# Nanobody edits against a DUF6894 family protein

The target is a DUF6894 family protein from Methylobacterium iners.

Target sequence: MSQRFYFDLEKGLQTIRDYKGVEARDRYEAINEATAVLEKMRKIGVLPRNEEGWLLSIKDTSRVTLIRLPVMPRVPATA

Starting nanobody, numbered sequentially along the chain: DVQLVESGGGVVQPGGSLRLSCVASGYPILNFVIGWYRQAPGKEREKVAHIAFGGSTKYADSAKGRFTISRDESKNTVYLQMNSLRPEDTAAYYCRAIHLFRGDDYWGQGTLVTVSS

In silico complex, binder last:
């Protein structure tokens, strides 16, 4: 039986909520699916820059947050 | 289910202006990254502009300073204001929406823009 996971985009007080969710076998598949979507969007150049502070929050069926991922993760060239 | 309907294309003279509209149905436009693409005869489709979920915009070099993308959440509509039109802007213009959480990719049927003297 698949489980349903929810994704929200968050920046400060702003939240864009995923009301439909995604079916996945487990949390690892849900995280992999979310990562793949972010990679697709990064490759086509439609994501905000990381300094804008958006996070993707992945939540389980009970809407408990499992992980938060930066929408546009970048490693500084020299830090 | 998501449907995108473009409108506002037509024939204009060089230097003219047009405003394209893309009306989305099925979901709030905030759940998508939405952009405009165009395809001139014999050429490959190219991005013109997009507006991301947080409102940030990006333009192709050919569009900067002349075109403005915007959205109206209350009408579930994205616009492309095109000013100072040139013959090389002649193309079919397509609205594209990419779902933020599932990556589903939707295209409208397109609206034709012809700029001729």
């Amino acid at each position: 039986m698949s489980q349903r996971f929810y994704f929200d985009l968050e920046k400060g007080l702003q939240t864009i909520r995923d009301y439909k969710g995604v079916e996945a076998r487990d949390r690892y598949e849900a995280i992999n699916e979310a990562t793949a979507v972010l990679e697709k969007m990064r490759k086509i150049g439609v994501l905000p820059r990381n300094e804008e502070g958006w996070l993707l929050s992945i939540k389980d069926t009970s809407r408990v947050t499992l992980i938060r991922l930066p929408v546009m993760p970048r490693v500084p060239a020299t830090a | 289910d998501v449907q995108l309907v473009e409108s506002g294309g037509g024939v204009v003279q060089p230097g003219g202006s047009l405003r394209l509209s893309c009306v989305a149905s099925g979901y709030p436009i905030l759940n998508f990254v939405i952009g405009w693409y165009r395809q001139a005869p014999g050429k490959e489709r190219e991005k013109v502009a997009h507006i991301a979920f947080g409102g940030s915009t990006k333009y192709a070099d050919s569009a900067k300073g002349r075109f403005t993308i915007s959205r109206d959440e209350s009408k579930n509509t994205v616009y492309l204001q095109m000013n100072s039109l040139r013959p090389e802007d002649t193309a079919a213009y397509y609205c594209r929406a990419i779902h933020l959480f599932r990556g589903d990719d939707y295209w409208g049927q397109g609206t034709l823009v012809t700029v001729s003297s």

Every structure and binding effect described here is predicted by computation, not measured.

## Step 1: S56→F/I98→W

What happens when CDR2 and CDR3 each gain an aromatic side chain?

Prediction: The pair scores far below the starting sequence, which remains the parent. Binder I98 packs against target M41 and I44, while binder S56 only grazes target P48 and E52. The variant has no reliable binding pose, so contacts cannot show which edit is responsible.

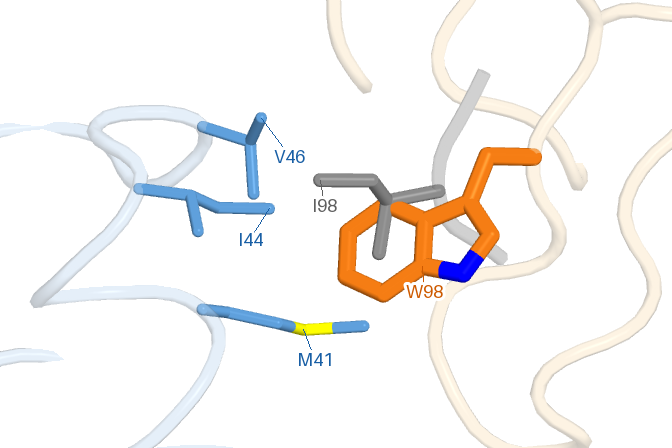
Binder I98→W beside target M41, I44 and V46, with the old side chain gray, the new one orange and target residues blue. Dashes in these pictures mark polar contacts in a single prediction; some don't hold up in repeat predictions, and the text doesn't count them.

## Step 2: L100→E

How does an acid fare in place of this CDR3 leucine?

Prediction: It is expected to hurt and is dropped. Binder L100 rests on target L9 and M41, whereas the glutamate variant cannot be placed with confidence. Burying a charge against these nonpolar residues is probably costly.

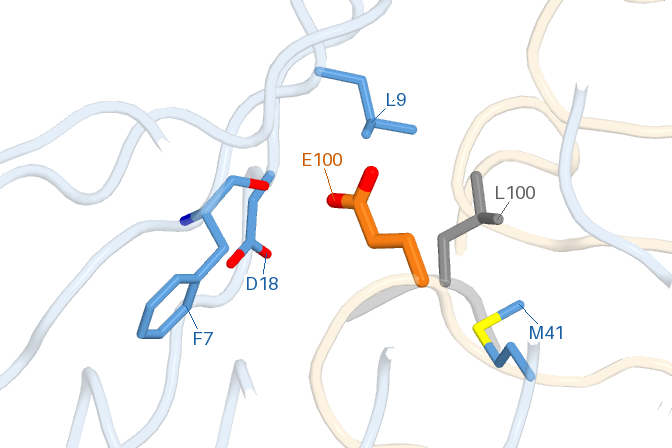
Binder L100→E with target F7, L9, D18 and M41.

## Step 3: G54→S/S56→F/G103→D

What follows from two larger CDR2 residues and an acid in CDR3?

Prediction: This combination scores above the parent sequence and replaces it. Binder positions 54 and 56 previously made little contact. Now S54 hydrogen-bonds to the backbone of target V46, and F56 covers the target's G45–P48 loop. Binder D103 gives up glycine's backbone hydrogen bond to target K40, and the pose shifts. The added loop contacts plausibly drive the gain, though no edit is isolated.

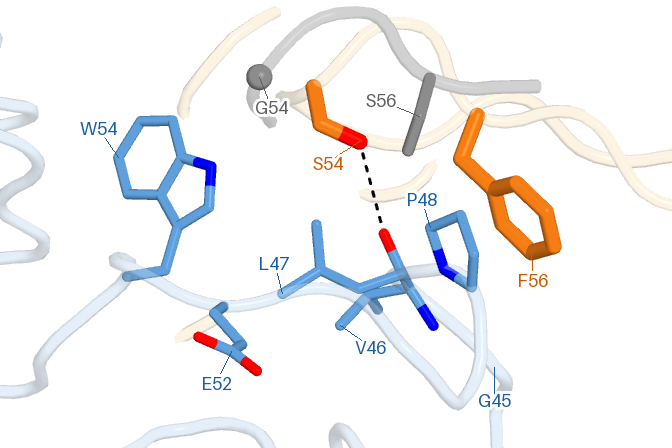
Binder G54→S/S56→F with target G45, V46, L47, P48 and W54.

## Step 4: D103→L

Does this CDR3 position prefer an acid or a hydrophobic side chain?

Prediction: Leucine scores below aspartate, so D103 stays. Binder L103 packs on target V37 and K40, where aspartate hardly reaches K40. However, binder H50 loses its hydrogen bond to the target G45 backbone. That loss, or removing a negative charge near lysine, may outweigh the new packing.

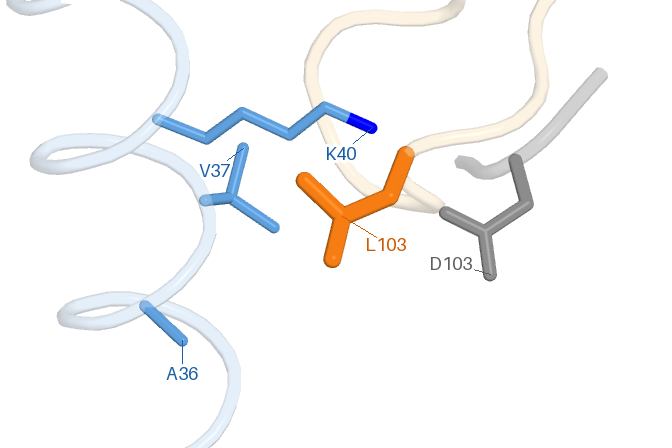
Binder D103→L with target A36, V37 and K40.

## Step 5: V33→L/F53→Q

What is the effect of a longer CDR1 residue and a polar CDR2 residue?

Prediction: They are expected to hurt greatly and are discarded. In the parent sequence, V33 meets target I44, and F53 sits among target L9, I16, V46, L47 and W54. No dependable pose emerges after the edits. Glutamine seems ill suited to that hydrophobic patch, but leucine could contribute too.

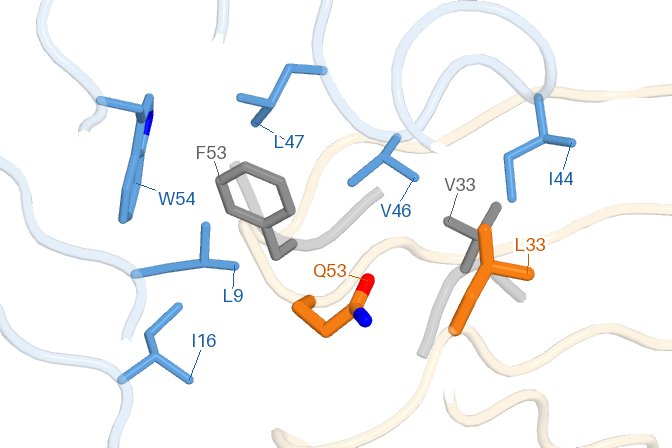
Binder V33→L/F53→Q with target L9, I16, I44, V46, L47 and W54.

## Step 6: F56→L/F101→I

How do aliphatic side chains compare with the phenylalanines in CDR2 and CDR3?

Prediction: The variant scores far below the parent sequence, and both rings stay. Binder F56 covers the target's G45–P48 loop, and binder F101 contacts target F7, L9, D18 and V37. The replacements yield no reliable pose, suggesting that size or shape matters at one or both sites.

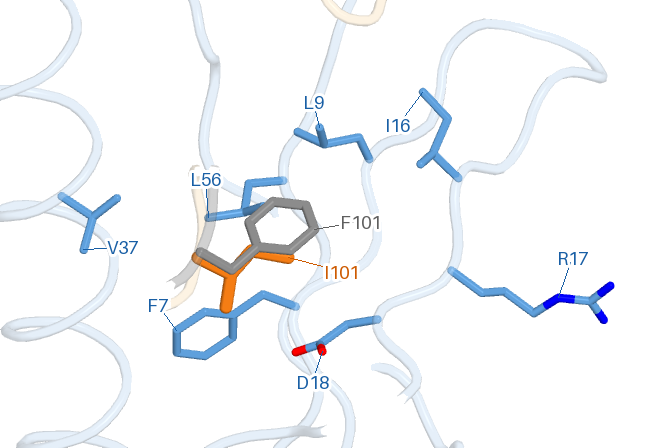
Binder F101→I with target F7, L9, I16, D18, V37 and L56.

## Step 7: F53→S

What does a small polar residue do at this CDR2 position?

Prediction: Serine is expected to hurt, so F53 is retained. The binder's ring reaches target L9, I16, V46, L47 and W54, while serine merely brushes I16. This single edit supports the inference that the patch needs hydrophobic bulk.

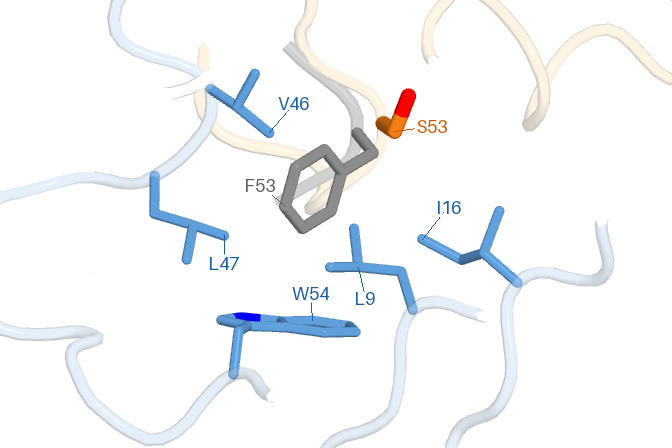
Binder F53→S with target L9, I16, V46, L47 and W54.

## Step 8: S54→G/F56→S

What happens when these CDR2 positions return to their starting residues?

Prediction: The reversal scores below the parent sequence and is set aside. Binder position 54 loses its hydrogen bond to target V46, position 56 nearly leaves the target loop, and the pose shifts. Because binder D103 remains, this shows that the CDR2 pair contributes, without separating its members.

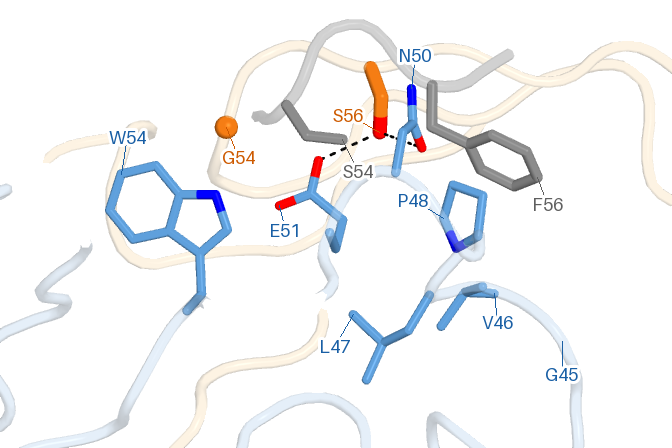
Binder S54→G/F56→S with target G45, V46, L47, P48 and W54.

## Step 9: H99→E

How does glutamate compare with histidine here in CDR3?

Prediction: Glutamate is expected to help and enters the parent sequence. Binder E99 keeps histidine's backbone hydrogen bond to target K40 and adds a salt bridge to target K20. Binder I98 also gains packing on target I44. Pairing opposite charges is the likely benefit.

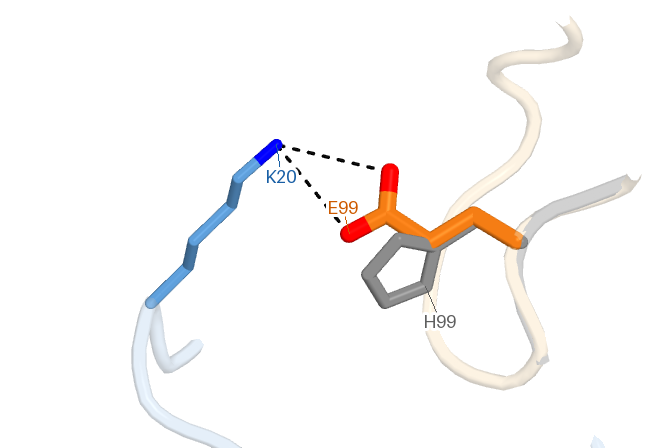
Binder H99→E with target K20.

## Step 10: E99→F

What does an aromatic ring do at the same position?

Prediction: Phenylalanine scores below glutamate, which stays. Binder F99 lies against target K20, but both the salt bridge and the backbone hydrogen bond to target K40 disappear. Packing on lysine apparently cannot make up for those polar contacts.

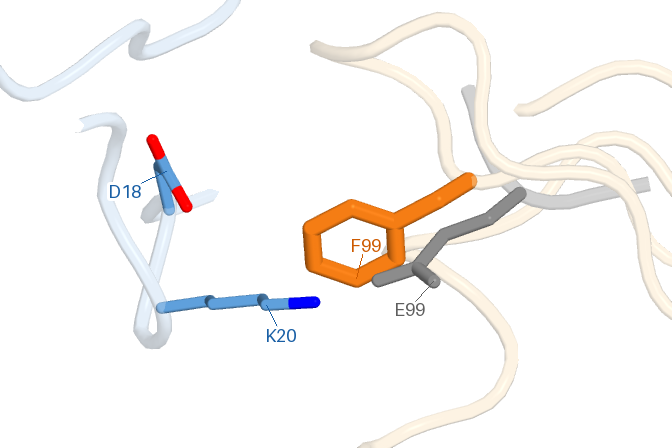
Binder E99→F with target D18 and K20.

## Step 11: S54→G/F56→N/I98→E

What comes of glycine and asparagine in CDR2, with glutamate in CDR3?

Prediction: The set is expected to hurt and is not kept. Binder N56 hydrogen-bonds to the backbone of target G45, V46 and L47, but packs on less of that loop than phenylalanine does. Binder G54 lacks serine's bond to V46, and E98 loses most of isoleucine's contact with target I44. The new hydrogen bonds seem insufficient to offset these losses.

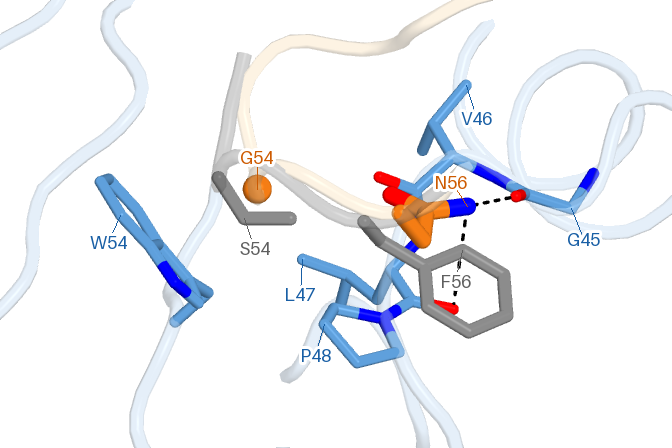
Binder S54→G/F56→N with target G45, V46, L47, P48 and W54.

## Step 12: I98→Y/R102→L

How does CDR3 respond to gaining a tyrosine and exchanging arginine for leucine?

Prediction: The result scores far below the parent sequence, which is unchanged. Binder I98 packs on target I44, while binder R102 forms a salt bridge with target D18 and hydrogen bonds with target G21 and K40. The variant has no trustworthy pose. Losing arginine's polar side chain is a plausible cause, but tyrosine's role is unresolved.

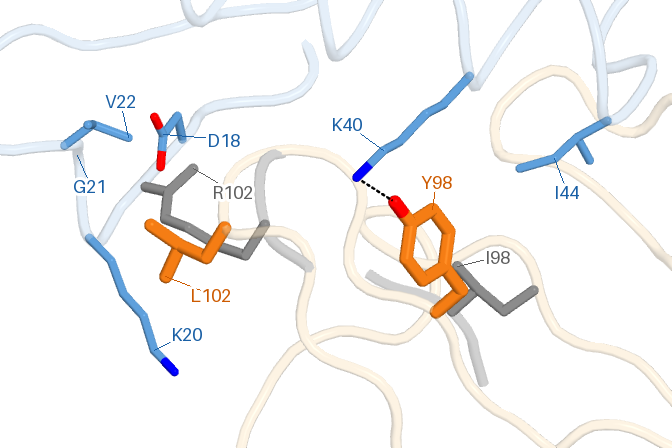
Binder I98→Y/R102→L with target D18, K20, G21, K40 and I44.

## Step 13: I98→W/E99→D

What about a larger side chain next to a shorter acid in CDR3?

Prediction: Together they score above the parent sequence and are carried forward. Binder W98 extends isoleucine's packing on target I44 to include K40. Binder D99 only grazes target K20, losing glutamate's salt bridge in this model. Broader packing may explain the gain, though neither edit is tested alone. W98 and F56 also appear together in step 1, so their effect evidently depends on the surrounding sequence.

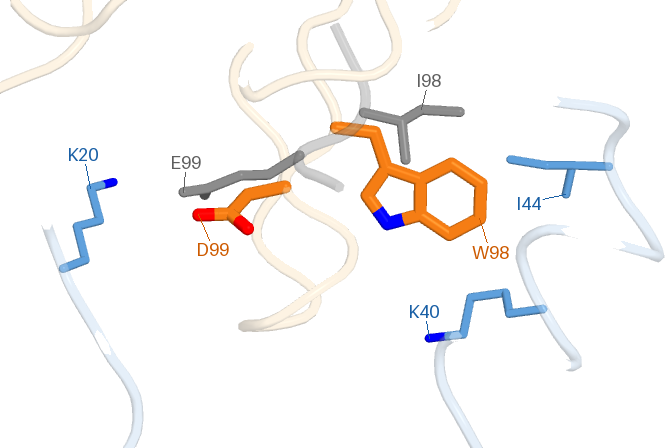
Binder I98→W/E99→D with target K20, K40 and I44.

## Step 14: L30→I/D105→S

What is the effect of a leucine isomer in CDR1 and one less acid in CDR3?

Prediction: These edits are expected to help, and both join the parent sequence. Binder position 30 packs on target I16 before and after, and position 105 has no consistent target contact either way. The contacts do not explain the improvement.

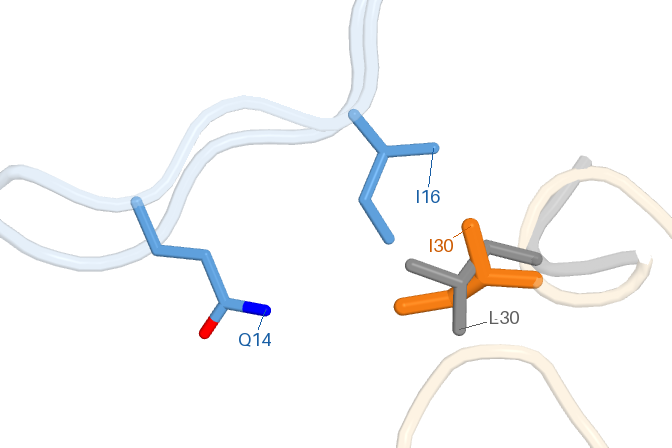
Binder L30→I with target Q14 and I16.

## Step 15: F56→N/R102→S

How do smaller, neutral polar residues fare at these CDR2 and CDR3 sites?

Prediction: They score far below the parent sequence and are dropped. Binder N56 hydrogen-bonds to the target G45 backbone but loses phenylalanine's packing on G45 and V46. Binder S102 lacks arginine's salt bridge to target D18 and its bond to target G21. Weakening separate parts of the interface at once may account for the large decline.

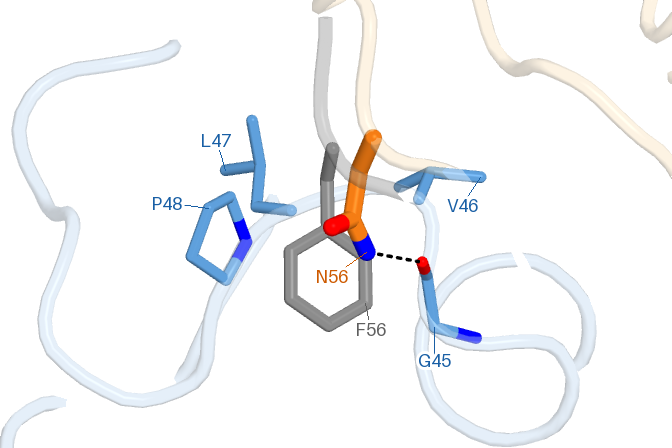
Binder F56→N with target G45, V46, L47 and P48.

## Step 16: L100→F/F101→Y

What happens when these neighboring CDR3 residues both grow?

Prediction: The pair is expected to hurt substantially and is not adopted. Binder L100 packs on target K40, M41 and I44, whereas F100 meets L9, V37 and M41. Binder Y101 gains a hydrogen bond to the target F7 backbone but loses phenylalanine's contact with V37 and M41. Binder R102 also ends up near the like charge of target K20. The extra bulk may disturb the loop's fit.

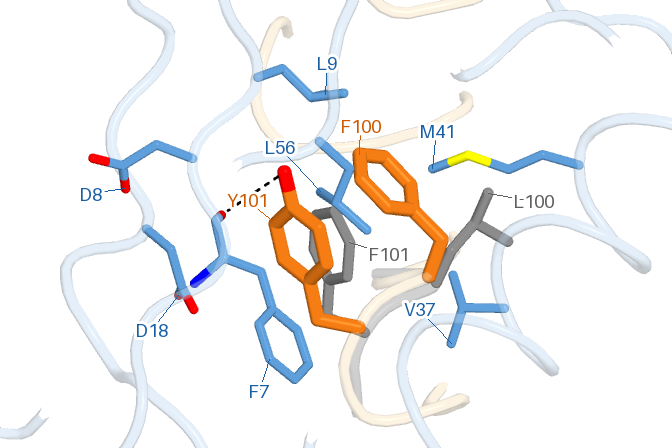
Binder L100→F/F101→Y with target F7, L9, D18, V37, M41 and L56.

## Step 17: Y27→Q/L100→G

What follows from glutamine in CDR1 and glycine in CDR3?

Prediction: This variant scores far below the parent sequence, which stands. Binder Y27 packs on target K20, and binder L100 on target K40, M41 and I44. With both replaced, no convincing pose is found. Glycine probably leaves a gap and loosens the loop, although losing tyrosine may also matter.

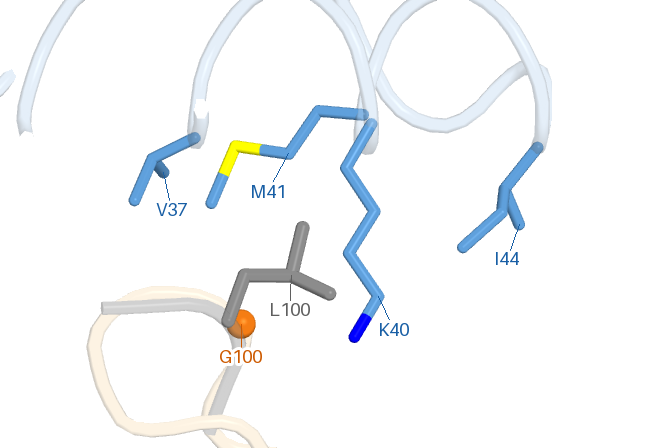
Binder L100→G with target V37, K40, M41 and I44.

## Step 18: S54→G/F56→N/R102→S

How does the binder respond to smaller residues across CDR2 and CDR3?

Prediction: The edits are expected to hurt greatly and are discarded. They remove the binder side chains that hold the target's G45–P48 loop and pair with target D18, and the variant cannot be reliably placed. This agrees with steps 11 and 15 but singles out no edit.

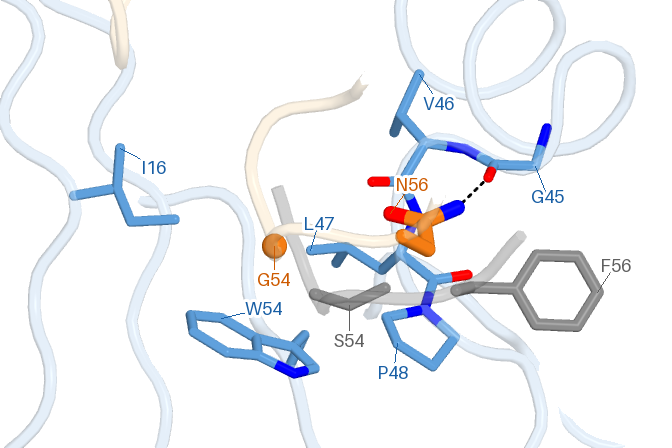
Binder S54→G/F56→N with target I16, G45, V46, L47, P48 and W54.

## The resulting design

The best design comes from step 14 and scores far above the start, with a confidently predicted interface. It carries L30→I/G54→S/S56→F/I98→W/H99→D/G103→D/D105→S.

Final sequence: DVQLVESGGGVVQPGGSLRLSCVASGYPIINFVIGWYRQAPGKEREKVAHIAFSGFTKYADSAKGRFTISRDESKNTVYLQMNSLRPEDTAAYYCRAWDLFRDDSYWGQGTLVTVSS

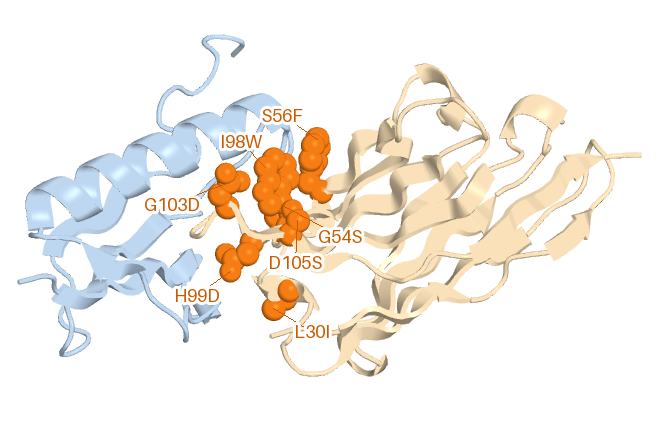
The whole final complex, with the target pale blue, the binder pale orange and side chains that differ from the start as orange spheres.

## What this target wants from a binder

The predictions favor well-fitted hydrophobic side chains at the core. Binder F53 fills the patch around target L9, I16 and W54, while binder F101 meets target F7, L9, V37, M41 and L56. Binder W98 and L100 lie against the target helix at K40 and I44. Along the target's G45–P48 loop, the favored pairing is a small hydrogen-bonding residue at binder position 54 and an aromatic ring at 56.

Around this core, the predictions favor complementary charges. In the final model, binder D99 pairs with target K20, binder R102 with target D18, and binder D103 with target K40, although the aspartate bridges vary between models.

Single edits argue against serine at binder position 53, glutamate at 100, phenylalanine at 99 and leucine at 103. Combined edits suggest, less directly, avoiding the replacement of binder F56 or R102 and the enlargement of L100 and F101 together.